User: The surface this binder covers is mostly strands, with a bit of helix and loop alongside, on a bacterial DUF4926 domain-containing protein. The binder is a nanobody, and both chains are numbered sequentially.

Target: MKSIPLLTLVALTEDLPDHRLTRGQIGTVVEHLEREGEHALLVEFSDENGQTYAMVDIRPDQLMVLHRKTEAA

Starting nanobody: QVQLVETGGGLVQAGGSLRLSCAASGSTSSILRVGWFRQAPGKEREFVATIRWSGDTTYYADSVKGRFTISRDNGKNMVYLQMHSLKPEDTAIYYCAARVGFGSLSAPGYDYWGQGTQVTVSS

Folding the sequences together gives this model.
Amino acid sequence: MKSIPLLTLVALTEDLPDHRLTRGQIGTVVEHLEREGEHALLVEFSDENGQTYAMVDIRPDQLMVLHRKTEAA
Amino acid sequence: QVQLVETGGGLVQAGGSLRLSCAASGSTSSILRVGWFRQAPGKEREFVATIRWSGDTTYYADSVKGRFTISRDNGKNMVYLQMHSLKPEDTAIYYCAARVGFGSLSAPGYDYWGQGTQVTVSS
């Protein structure tokens, strides 16, 4: 599985009820973390006004990289 | 098991400075992040700042950006919160907390908590 770069947009692939987050919520990767051989990404979730409502360390297998459809130049 | 003890609280005039210290002991190699939280009377405990235990990365609440600095002593089990330009709104009990696993930067995600130290900012 490819490493996810900083500032990449990602979506949750599953609910995280302990953090009041649901599958499909979109965030931005802001930090890479490693602990005892396990990897996680700190993901920042912001509302429609750009206000951060959660920052959570999430395993890469719980995230999906989002790709915007690019408009023709 | 991680034990945390805060020191450095006190009474200060608006515009003044204080430095809070958090001494960690026990299984400190297990710590991922240390954070500072605060709670004013009648309010929910709120996030102030956090630092990776490796001393690498810091995050701050918007209300304290540019005024507070979280830091960690190299090679020691101490975390500091340097507070400048204090306002009466900063009056609260300040708690140090440690996180040993992956999770939220918000208060429910921290595993160990200190007893708190009072900071009072008079106008």

How do they meet?

Reply: All structures and binding effects here are computed, not measured. The nanobody's CDR1 and CDR2 lie along the target's V30 to R35 stretch, and CDR3 reaches across to target M55 to D57. Each variant is compared with the reference, the best design so far. Mutations always name binder residues.

User: Does the T28I/G103H variant bind more tightly than the starting design?

Reply: No, about as tightly, by prediction. CDR1 position 28 has no steady contact either way. In CDR3, G103's backbone hydrogen bonds to target D57 give way to a histidine that grazes target R59. The binder shifts, and framework F47 meets target M55, perhaps compensating. Neither mutation is kept.

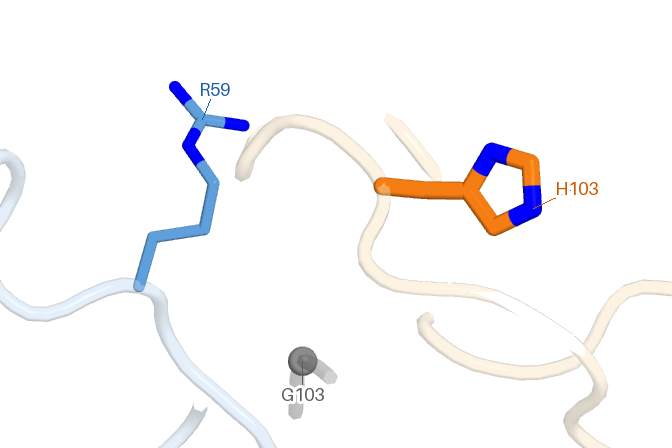
G103H near target R59, with the old binder laid onto the new pose and, as in all close-ups, the old side chain gray, the new orange and target residues blue. Dashes in these pictures mark polar contacts in a single prediction; the text counts only contacts that most of the models share.

User: Could R33N/R52K give a tighter hold?

Reply: No, a looser one is predicted. R33 in CDR1 forms salt bridges with target E31 and D57, and R52 in CDR2 forms another with E31. The variant cannot be placed reliably, so its contacts are unknown, but asparagine lacks the charge and lysine offers fewer hydrogen bonds.

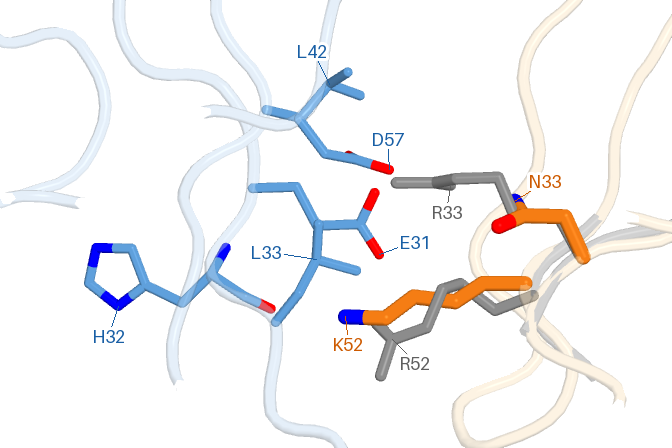
R33N/R52K laid onto the earlier pose, near target E31, H32, L33 and D57.

User: What would you expect from S29R/F102S/G103T/S104Y?

Reply: Weaker binding, likely, with no dependable pose. Binder F102 in CDR3 rests against target R35, E38, H39, A40 and D57, a patch serine is too small to cover. That is a plausible cause, though four mutations share the result.

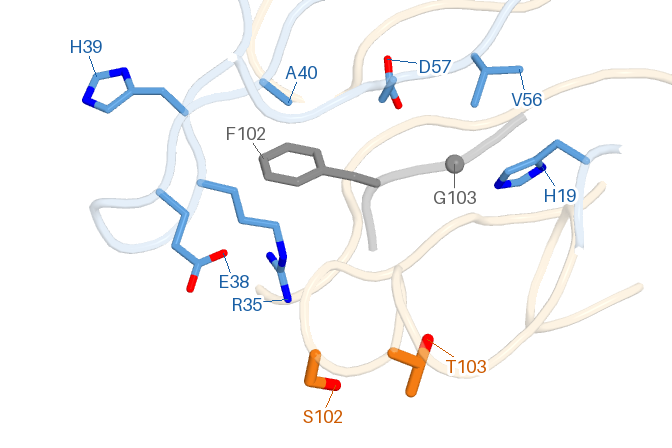
F102S and G103T laid onto the earlier pose, near target R35, E38, H39, A40 and D57.

User: Which way does affinity move with Y59K/G101N?

Reply: Downward, in the prediction, and the placement becomes uncertain. Y59 in CDR2 lies against target V30, E31, L42 and M55 and hydrogen-bonds to E31. Lysine probably suits this largely greasy patch poorly. G101 only brushes target D57, but replacing it may constrain CDR3.

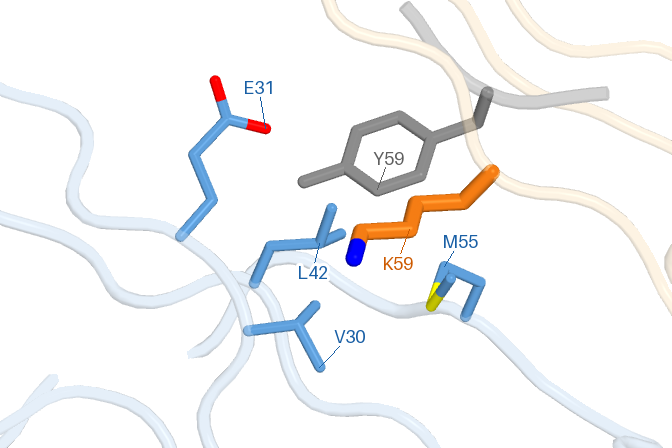
Y59K beside target V30, E31, L42 and M55.

User: Is binding diminished in I31K/T57S?

Reply: Yes, predicted binding falls, and no clear pose emerges. Binder I31 in CDR1 skims target R35, which could repel a lysine. Binder T57 in CDR2 touches and hydrogen-bonds to target E31; serine keeps the hydroxyl but gives up a methyl group.

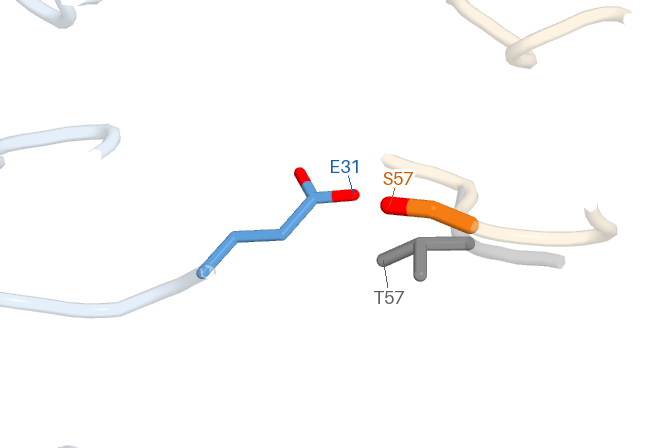
T57S laid onto the earlier pose, beside target E31.

User: Does R52T/Y59M leave affinity intact?

Reply: No, computed affinity drops, with the pose unresolved. Both original side chains bond to target E31. Threonine cannot form the salt bridge, and methionine, though hydrophobic, lacks tyrosine's ring and hydroxyl.

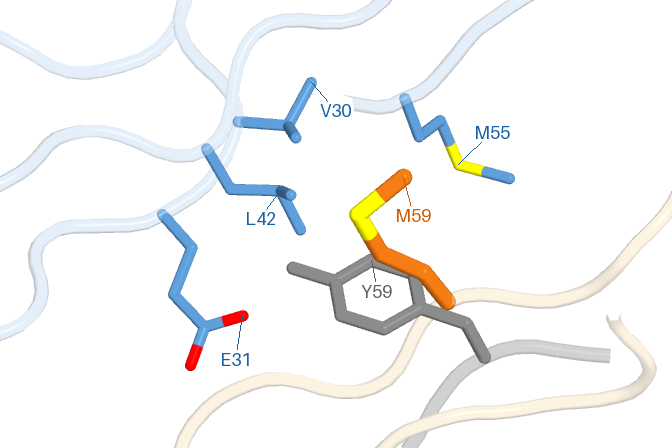
Y59M beside target V30, E31, L42 and M55.

User: Does Y59L/G101T bind more tightly than the reference?

Reply: No, less tightly, as modelled, again without a trustworthy pose. Leucine matches the greasiness of target V30, L42 and M55 but cannot hydrogen-bond to E31. The branched threonine might also distort CDR3.

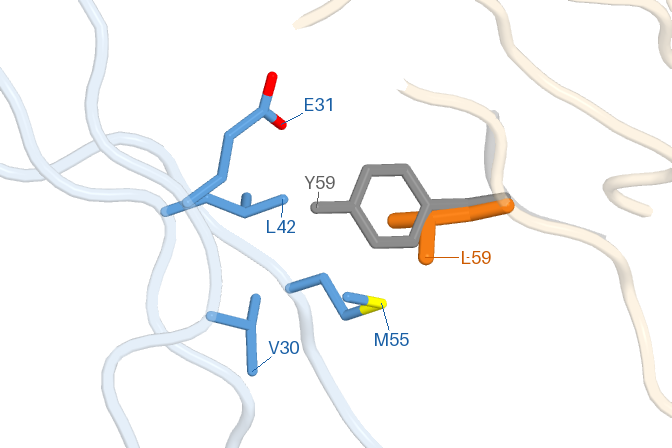
Y59L laid onto the earlier pose, near target V30, E31, L42 and M55.

User: Could S30T/S54D/T58S/P108E tighten the hold?

Reply: Yes, a tighter hold is predicted, and this becomes the reference. Binder position 30 keeps its backbone hydrogen bond to target R35, while the other three have no steady contact. Binder S29 gains a backbone bond to R35 and F102 reaches target L33, though R52 loses its bond to the backbone of target H32. The contacts don't reveal which mutation helps.

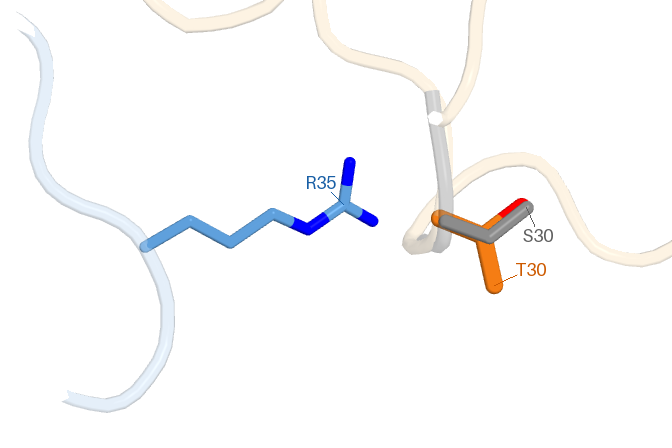
S30T beside target R35.

User: What should I expect from T57I/G103H?

Reply: Expect roughly unchanged binding. The binder shifts, leaving I57 just grazing target E31 and H103 near target R59, without glycine's bonds to target D57. Binder L105 loses its backbone bond to target M55, while framework E44 gains a salt bridge with target R20, possibly evening things out. The reference stays.

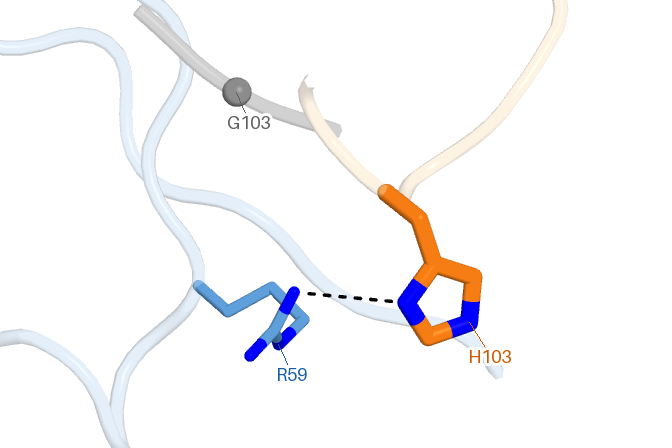
G103H near target R59, with the old binder laid onto the new pose.

User: Where does R99P/E108Q take the affinity?

Reply: Downward, by computation. R99 in CDR3 has a salt bridge with target D57, which proline hardly reaches, and position 108 stays out of contact. The pose shifts, and binder F102 and G103 also lose D57, suggesting that proline's rigid backbone disturbs the loop.

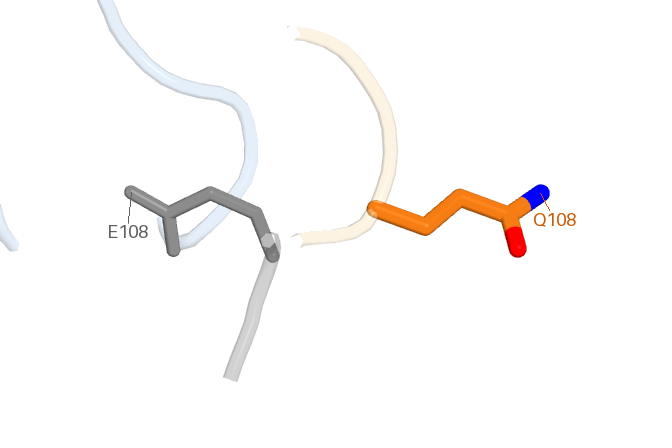
E108Q, with the old binder laid onto the new pose and no target residue close enough to draw.

User: Does R99K/F102W diminish binding?

Reply: No, predicted binding is about the same, so the reference stands. Lysine keeps the salt bridge with target D57. Tryptophan still covers target L33, E38, A40 and D57 but leaves R35 and H39, so a larger ring seems tolerated without evident benefit.

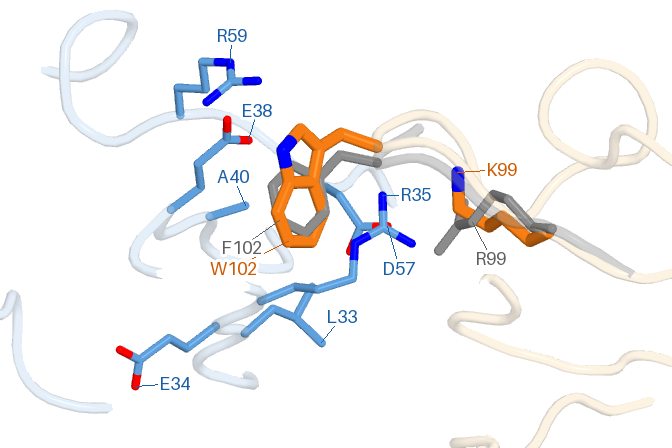
R99K/F102W among target L33, R35, E38, A40 and D57.

User: Does affinity survive R52K/G103L intact?

Reply: No, it is predicted to drop, and the binder has no settled placement. Lysine may not reproduce arginine's fit against target E31 and L33, and leucine may upset the backbone bonds from position 103 to target D57.

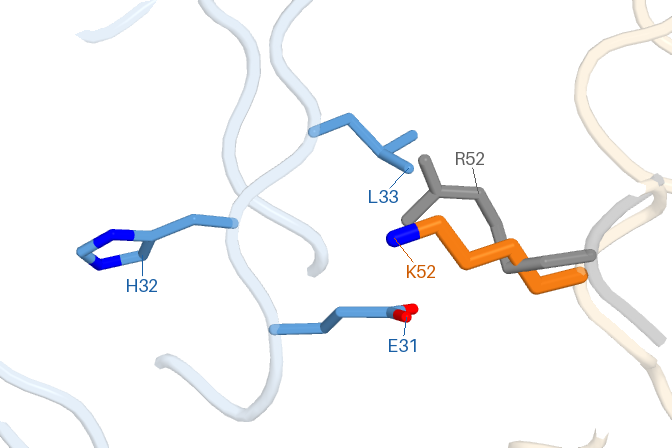
R52K beside target E31, H32 and L33.

User: Does T57I/R99Q bind more tightly than the reference?

Reply: Yes, far more tightly in the prediction, making it the new reference. Isoleucine lies against target E31, as threonine did. Glutamine gives up the salt bridge with target D57, so the contacts don't explain the gain. Binder R33 already pairs with D57, and a second positive charge there may cost more to bury than it returns, but neither mutation is tested alone.

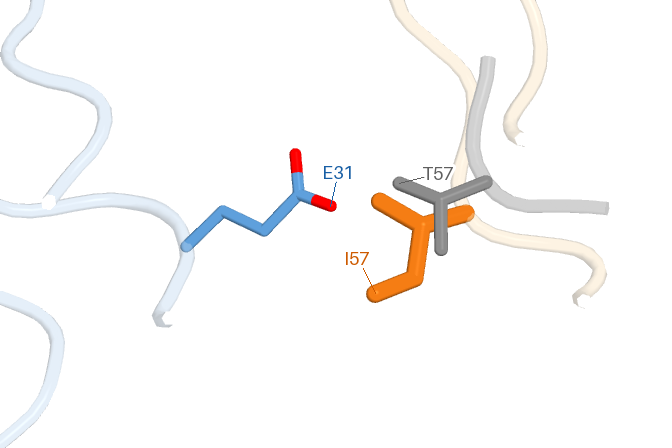
T57I beside target E31.

User: Could T30S/R33Y give a tighter hold?

Reply: No, a far looser one is predicted, with no credible pose. Position 30 bonds to target R35 through its backbone, as serine does in the starting design. The likelier cause is tyrosine, which cannot replace R33's salt bridges with target E31 and D57.

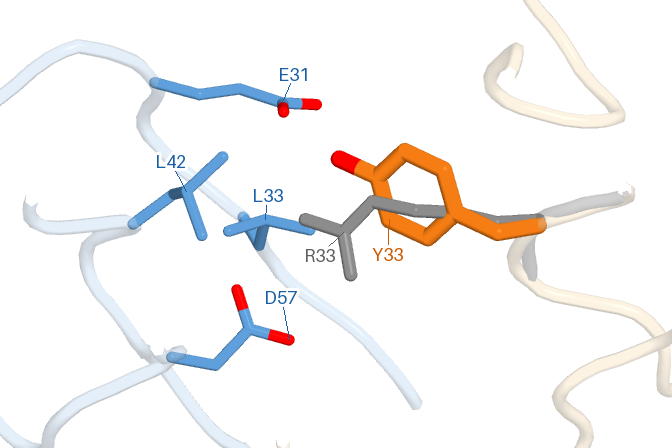
R33Y laid onto the earlier pose, near target E31, L33, L42 and D57.

User: What would you expect from G103H/Y110F?

Reply: Stronger binding, probably, and both mutations join the reference. This time H103 keeps the backbone bonds to target D57 and rests against target H19, while CDR3 position 110 has no steady contact. Binder S104 gains contact with target V56, and Y59 bonds to the backbone of target V30. Histidine's value seems to depend on the surrounding sequence, though Y110F may contribute.

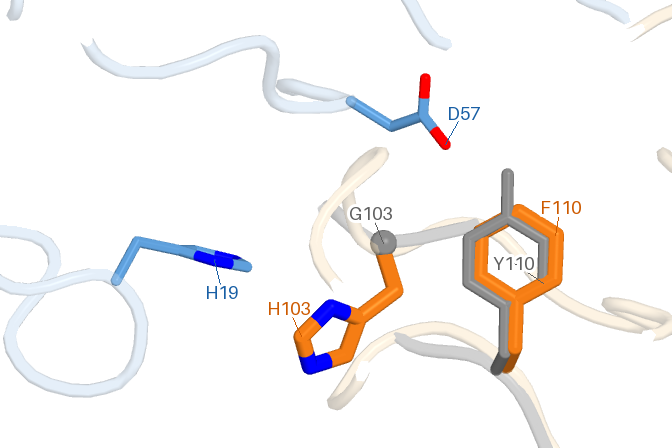
G103H/Y110F with target H19 and D57.

User: Which direction does affinity move with S29T/H103N/S104W/L105F?

Reply: Sharply downward, as computed, and the pose is uncertain. Binder S104 sits against target V56, and L105 fits against L42 and M55, pairing backbones with M55. Two large rings could crowd this strand, while asparagine may lose histidine's contact with target H19.

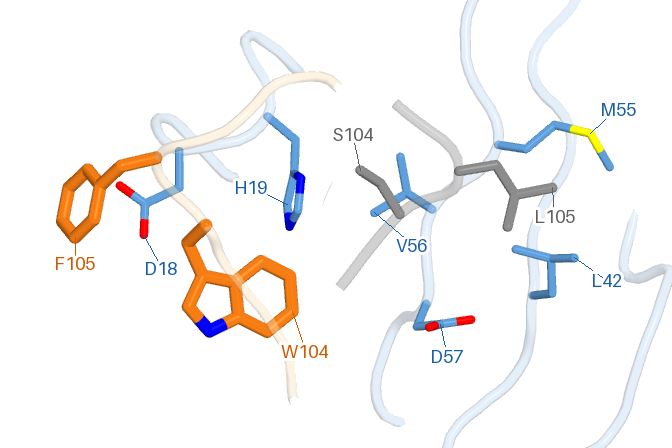
S104W and L105F laid onto the earlier pose, near target H19, L42, M55, V56 and D57.

User: Is binding diminished by D54S/I57T/H103G/E108P?

Reply: Yes, these four returns to starting residues lower predicted binding. Glycine keeps the bonds to target D57 but loses H19, the one clear contact change. Threonine still touches target E31, and positions 54 and 108 make no steady contact. This fits a useful H103 ring without isolating it.

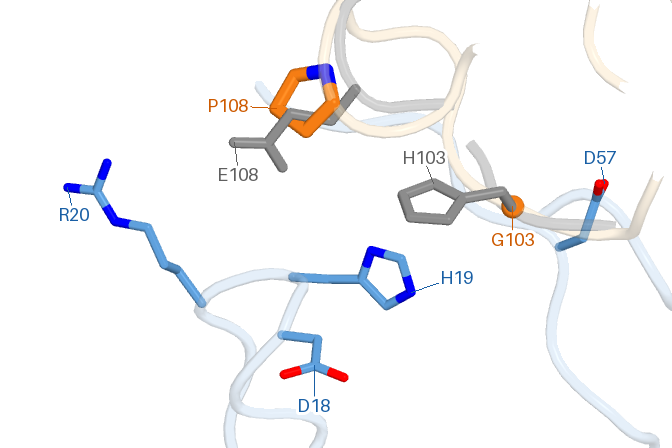
H103G and E108P with target D18, H19, R20 and D57.

User: Does I31E/Y59F leave affinity intact?

Reply: No, predicted affinity drops steeply, and no reliable pose remains. Phenylalanine lacks the hydroxyl that lets Y59 hydrogen-bond to target E31 and the V30 backbone. Glutamate might seem suited to target R35, but binder I31 bonds to it through the backbone, which a charged replacement could disturb.

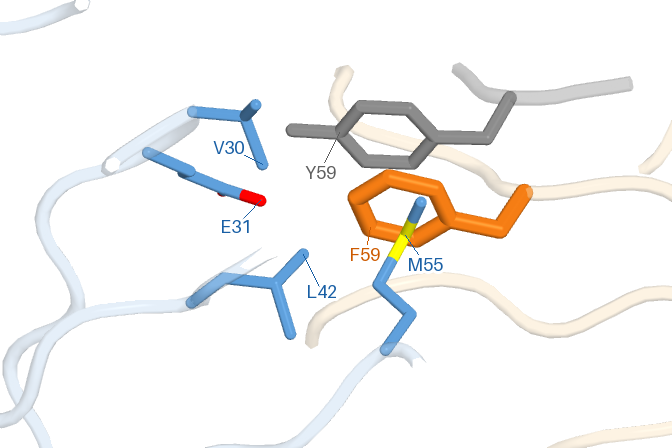
Y59F beside target V30, E31, L42 and M55.

User: Does I31L/Q99K bind more tightly than the reference?

Reply: No, far less tightly, by prediction. Leucine loses the backbone bond to target R35, and binder R33 and F102 lose contact with target L33 and E34, respectively. Lysine restores a salt bridge with target D57, which evidently does not make up for the other effects.

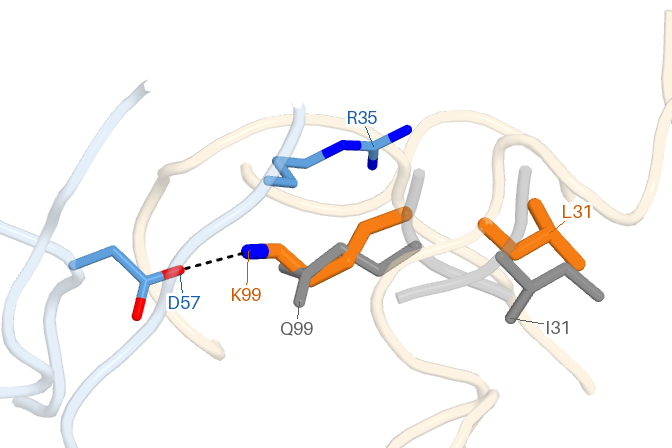
I31L/Q99K with target R35 and D57.

User: Which design is best overall, and what does this target want?

Reply: The best carries S30T/S54D/T57I/T58S/R99Q/G103H/P108E/Y110F. It is predicted to bind far better than the start, with a confidently modelled interface.

Final nanobody: QVQLVETGGGLVQAGGSLRLSCAASGSTSTILRVGWFRQAPGKEREFVATIRWDGDISYYADSVKGRFTISRDNGKNMVYLQMHSLKPEDTAIYYCAAQVGFHSLSAEGFDYWGQGTQVTVSS

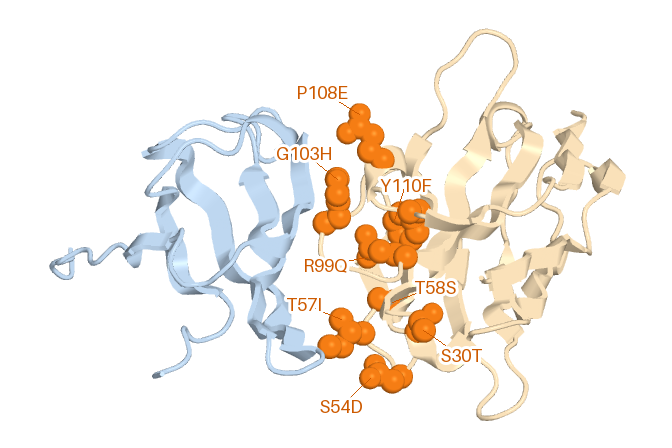
The whole final complex, with the target pale blue, the binder pale orange and side chains that differ from the start as orange spheres.

The predictions favor arginines at binder positions 33 and 52 facing target E31, with R33 also reaching D57, and tyrosine at 59, offering both a ring for the target's V30, L42 and M55 patch and a hydroxyl for E31. In CDR3 they favor an aromatic at 102, histidine at 103 against target H19, a small residue at 104 and leucine at 105. Backbone bonds to target R35, M55 and D57 run through the interface, and the best design pairs these with isoleucines at binder positions 31 and 57 and neutral glutamine at 99.

Since mutations come in groups, each preference is an inference. The predictions argue against replacing R33, R52, Y59 or I31, even conservatively, putting proline at 99, crowding positions 104 and 105, or adding a positive charge merely to gain another salt bridge with target D57.